Interface changes in a minibinder against a Phytophthora C1q domain-containing protein

The binder covers a patch of strands and adjoining loops on a C1q domain-containing protein from Phytophthora. This surface combines a tryptophan and several aliphatic side chains with lysines and exposed loop backbone. All structures and binding outcomes here are computed, and none comes from experiment.

Target sequence: MAYTFDLDPVSAERIEELESKLRDQQNEVTRMSRVESKLQEELTRLKAELEAAQVVSFIQLEATGANGLSWLCWKGTESDDFKVTGANSVVKVRRPGVYRVVAFVSCLSSNYRHTVDLLKKGISIQSAWCNNARGHYTTTPLGLTTRLLAGDVLSVKCHATTSGTSYLSIERLGN

Starting binder, 68 residues: SRRRRRRRNRRALEREMLLLQRGFASDDAARELRRMKRRLERGEFGVDPEVTREALRYVDEFLADVLD

The binder meets the target mainly through its first and third helices. Each mutant is built on and compared with the current lead, initially the starting design. Changed residues always belong to the binder.

Gln21→Glu alters a first-helix residue that lies against target Lys121 and Gly122 and hydrogen bonds to Ser155 and the Gly122 backbone. The mutant scores below the current lead. It has no reliable modelled placement, but the likely cost is a charge in a partly enclosed site, where the amide is neutral.

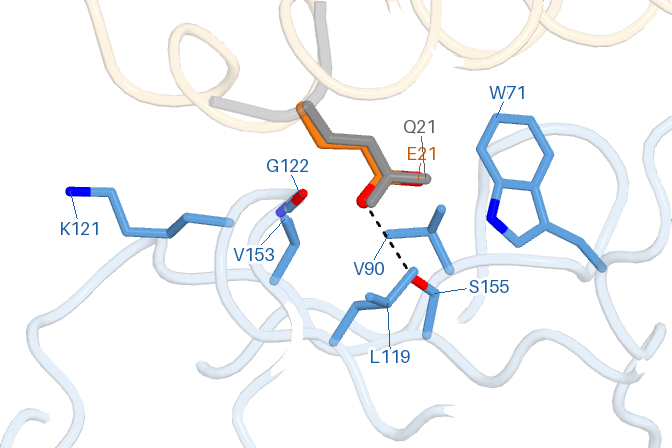
Gln21→Glu near target Lys121, Gly122 and Ser155, with the old side chain gray, the new one orange and target residues blue. Dashes in these pictures mark polar contacts in a single prediction; the discussion ignores those that don't recur across predictions.

Arg22→Tyr and Tyr58→Ser come together. Arg22 touches target Ile123 and shares a backbone hydrogen bond with Lys121, while Tyr58, in the third helix, rests on target Trp71, Gly86 and Val90. The result is a predicted loss. The binding geometry is uncertain, and although serine offers much less packing surface, either change could be responsible.

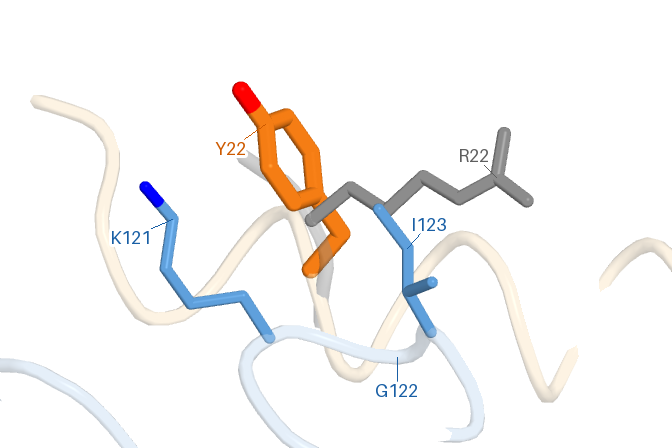
Arg22→Tyr beside target Lys121, Gly122 and Ile123.

Met17→Trp replaces a first-helix side chain lying on target Leu69 and Trp71. This is predicted to be damaging. No dependable arrangement emerges, perhaps because the rigid indole is too bulky to fit against Trp71.

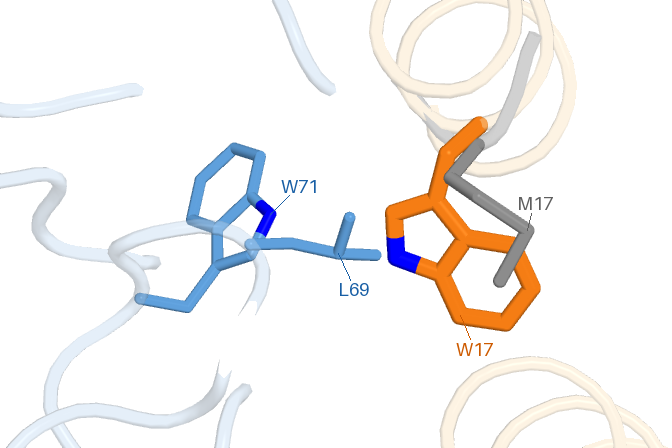
Met17→Trp beside target Leu69 and Trp71.

Met17→Ile changes the same contact with target Leu69 and Trp71. It is predicted to be tolerated, and the current lead stays. Isoleucine keeps Trp71 but loses Leu69, suggesting that a medium-sized hydrophobic group against the tryptophan is enough.

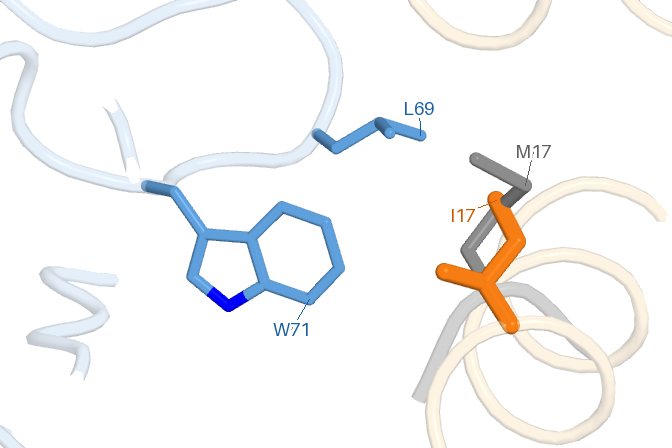
Met17→Ile beside target Leu69 and Trp71.

Leu18→Tyr alters the next residue along, which also touches target Trp71. By the model, this mutant is less likely to bind. Its position on the target is unresolved, so crowding by the larger ring is only a possible explanation.

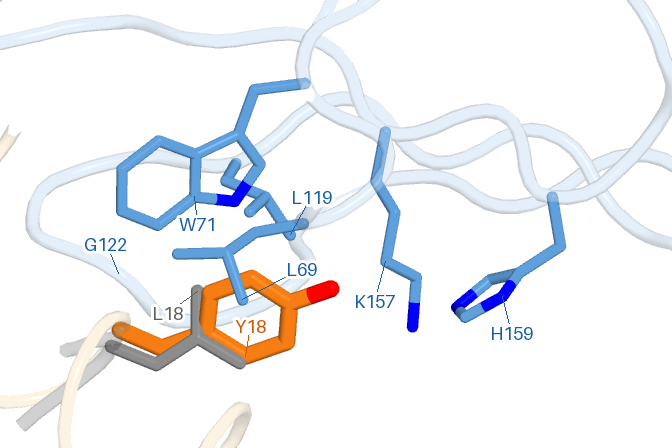
Leu18→Tyr among target Trp71, Leu119 and Lys157.

Gln21→Leu replaces the amide that hydrogen bonds to target Gly122 and Ser155. The mutant scores about level with the current lead and is not kept. Leucine nestles against target Trp71, Lys121, Gly122 and Val153, so nonpolar packing apparently makes up for the missing hydrogen bonds.

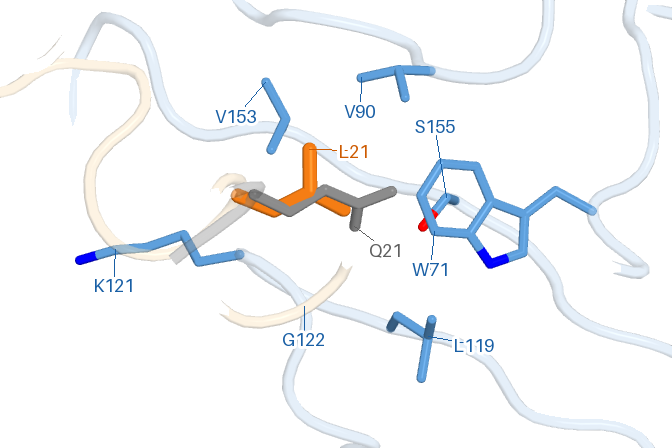
Gln21→Leu among target Trp71, Lys121, Gly122 and Val153.

Gln21→Leu is next paired with Arg22→Ile, changing both residues that lie along target Lys121 to Ile123. The predicted effect is negative. The new contacts cannot be assigned with confidence. Since Leu21 alone is tolerated, the loss points to Ile22, at least in this pairing; its branched side chain may suit the helix less well than arginine.

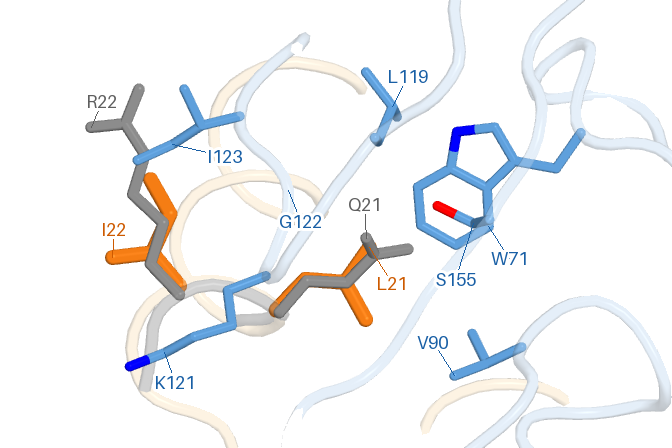
Gln21→Leu and Arg22→Ile near target Lys121, Gly122 and Ile123.

Glu14→Ile replaces a first-helix acid that forms a salt bridge with target Lys157. Predicted binding is essentially unchanged, and the starting design remains the current lead. Isoleucine leans on target Leu69 instead, plausibly trading an ion pair for hydrophobic contact of similar value.

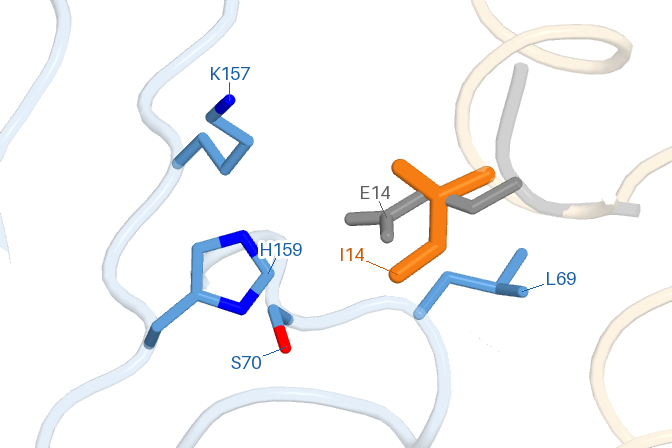
Glu14→Ile near target Leu69 and Lys157.

Leu18→Glu puts an acid in place of the leucine on target Trp71. This is a predicted gain, and the mutant becomes the current lead. Glu18 forms a salt bridge with target Lys157 and touches Leu119 and Gly122, while binder Arg11 gains packing and a hydrogen bond with target His159. Glutamate probably suits the site because it can pair with the lysine's charge, which neither leucine nor tyrosine can.

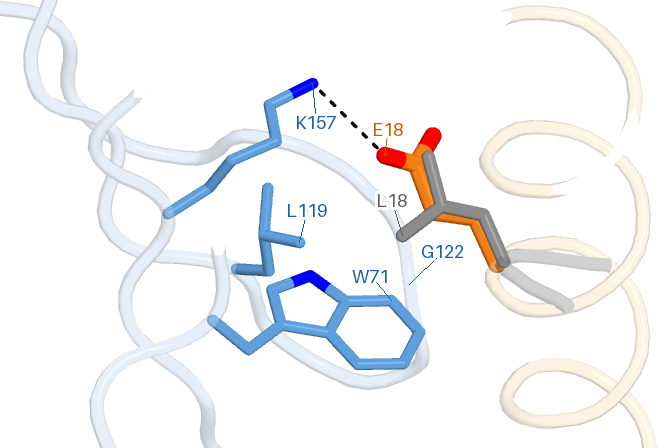
Leu18→Glu among target Trp71, Leu119, Gly122 and Lys157.

Glu54→Ala and Tyr58→Met both fall in the third helix. Glu54 touches target Asn67 and hydrogen bonds to the Gly68 backbone, and Tyr58 covers target Trp71, Gly86 and Val90. The mutant scores far above the current lead, and both changes are carried forward. Ala54 retains only the Asn67 contact, while Met58 meets target Trp71, Gly86 and Ser89. Elsewhere, binder Val51 reaches target Leu69 and binder Glu14 regains its bridge to Lys157, while binder Arg11 and Met17 let go of target His159 and Leu69, respectively. Flexible methionine and small alanine may let the helix settle more comfortably, but their contributions cannot be separated.

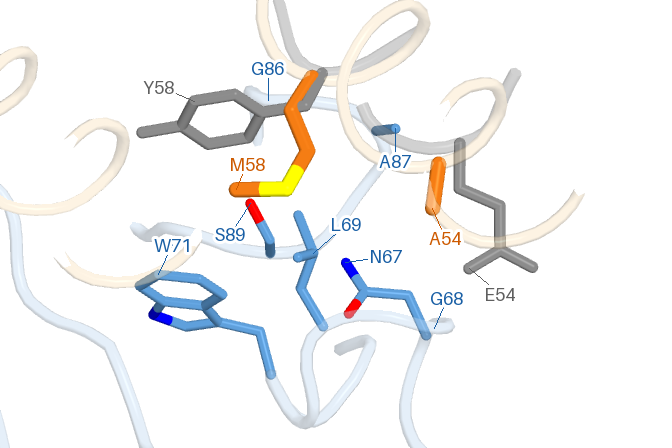
Glu54→Ala and Tyr58→Met near target Asn67, Trp71, Gly86 and Ser89.

Gln21→Ala shortens a side chain that now rests on target Lys121. A large predicted loss follows. Alanine only grazes target Trp71, Lys121, Gly122 and Val153. Binder Met17 and Glu18 come away from Trp71, and binder Glu14 loses a hydrogen bond to target His159, although binder Phe24 gains contact with target Lys92. Given the earlier tolerance of leucine, position 21 seems to need enough bulk to seat the first helix.

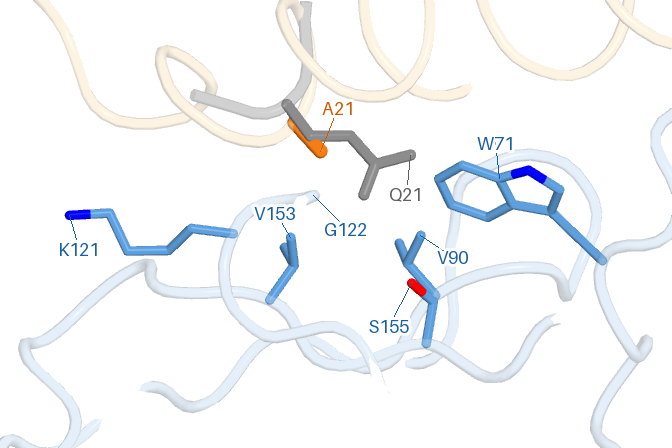
Gln21→Ala among target Trp71, Lys121, Gly122 and Val153.

Glu61→Asp shortens a third-helix acid that lies on target Gly86 and Ala87 and hydrogen bonds to their backbone. The predicted effect is neutral, so the current lead stands. Aspartate keeps these contacts and adds a backbone hydrogen bond with target Thr85, which binder Phe62 now also touches. Either acid appears to fit this loop.

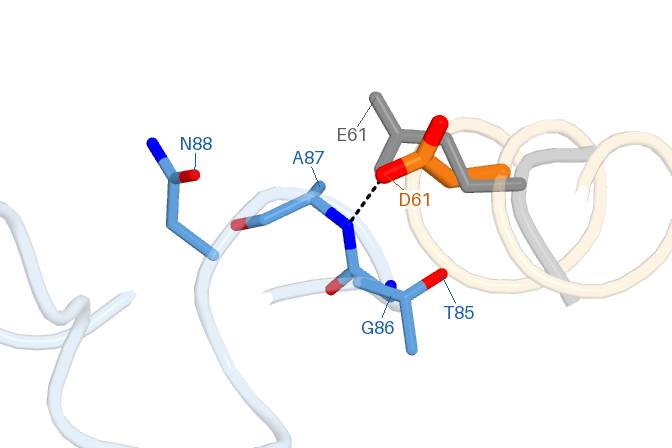
Glu61→Asp beside target Thr85, Gly86 and Ala87.

Arg10→Lys changes a first-helix residue that hydrogen bonds to target Ser70 and the Gly68 backbone. The swap is predicted to be tolerated but is not adopted. Lysine keeps the Gly68 bond, which may be sufficient, and exchanges Ser70 for contact with target Leu69. Binder Arg11 bonds to target His159, and binder Gln21 leaves target Lys121.

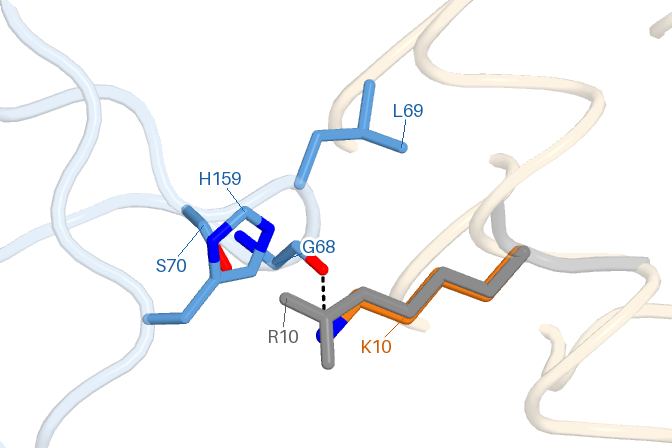
Arg10→Lys beside target Gly68, Leu69 and Ser70.

Arg10→Lys, Met17→Ile and Arg57→Ala are then combined. Arg10 bonds to target Gly68 and Ser70, Met17 sits on target Trp71, and third-helix Arg57 just brushes target Ala87. The mutant scores about the same as the current lead, which is retained. These contacts all persist, probably explaining the tie, and Lys10 adds target Leu69. Binder Arg11, Glu14 and Ala54 gain some packing, while Gln21 and Met58 lose some.

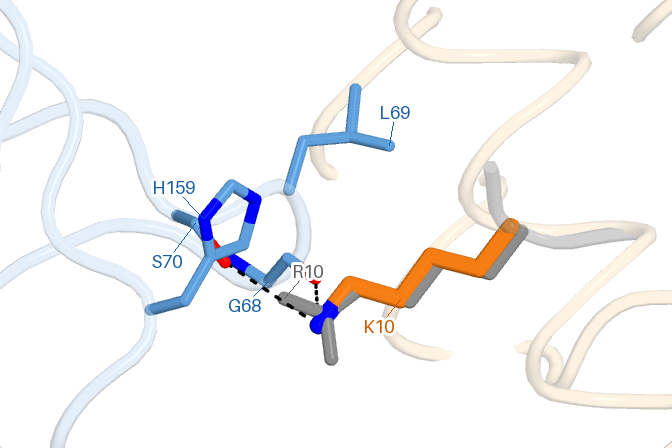
Arg10→Lys near target Gly68, Leu69, Ser70 and His159.

Glu14→Gln, Glu61→Asp and Phe62→Met span both contact helices. Glu14 touches target Leu69, pairs with Lys157 and bonds to His159. Glu61 holds the backbone of target Gly86 and Ala87, and Phe62 lies on target Gly86 and Val90. The combination is predicted to be advantageous and becomes the current lead. Gln14 hydrogen bonds to the target Leu69 backbone and lies against Leu69 and Trp71, Asp61 adds target Thr85, and Met62 keeps only Gly86. Binder Gln21 shifts from target Lys121 to Val90 and Ser155, binder Arg22 recovers its backbone bond with Lys121, and binder Met58 leaves target Ser89. Asp61 alone is neutral, so the gain probably involves Gln14, Met62 or an interplay among the changes. With binder Glu18 pairing with Lys157, a second acid at position 14 may be unnecessary.

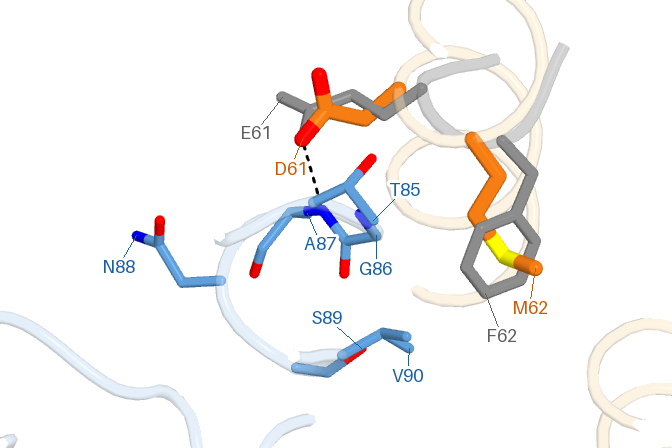
Glu61→Asp and Phe62→Met near target Thr85, Gly86, Ala87 and Val90.

Leu13→Val and Ala54→Asp alter a first-helix contact with target Leu69 and a glancing one with target Asn67 and Gly68. By the model, binding is about as likely as before, and neither change is kept. Val13 still touches Leu69, Asp54 meets Asn67 and bonds to the Gly68 backbone, and binder Gln21 reaches target Val153. The contacts do not explain why these additions bring no benefit.

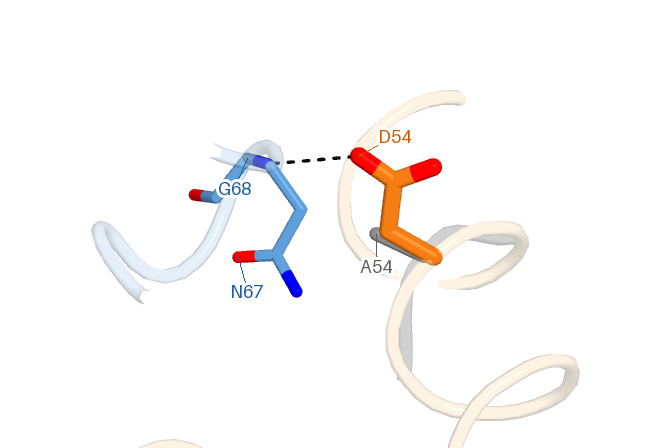
Ala54→Asp beside target Asn67 and Gly68.

The best design overall carries Glu14→Gln, Leu18→Glu, Glu54→Ala, Tyr58→Met, Glu61→Asp and Phe62→Met. It scores far above the start, and its interface is predicted with confidence.

Final binder: SRRRRRRRNRRALQREMELLQRGFASDDAARELRRMKRRLERGEFGVDPEVTRAALRMVDDMLADVLD

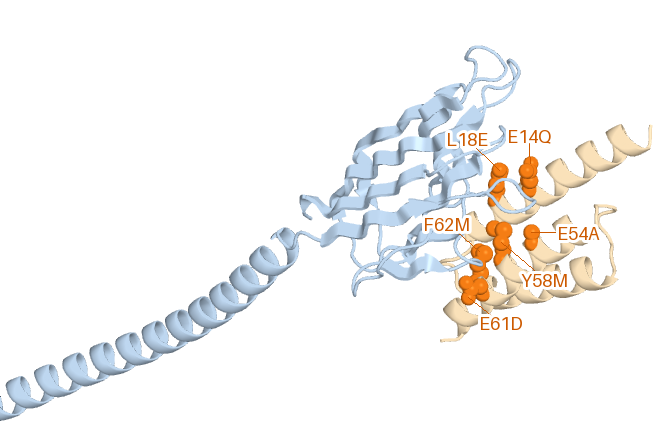
The final complex, with the target pale blue, the binder pale orange and side chains that differ from the start as orange spheres.

The predictions favor a binder that surrounds target Trp71 with medium-sized, flexible side chains: Gln14, Met17, Glu18 and Met58. Position 17 also accepts isoleucine. The clearest single preference is glutamate at 18, facing target Lys157, while position 21 calls for an uncharged, space-filling residue such as glutamine or leucine. Gln14, Ala54, Met58 and Met62 are supported only as parts of combinations.

Around this core, the favored designs keep a basic residue at 10 for the target Gly68 backbone, Arg22 against target Ile123, an acid at 61 for the target Gly86 and Ala87 backbone, and the unvaried Asp65 paired with target Lys92. The predictions argue against large aromatic rings at 17 or 18, alanine or glutamate at 21 and, less certainly, replacing Arg22.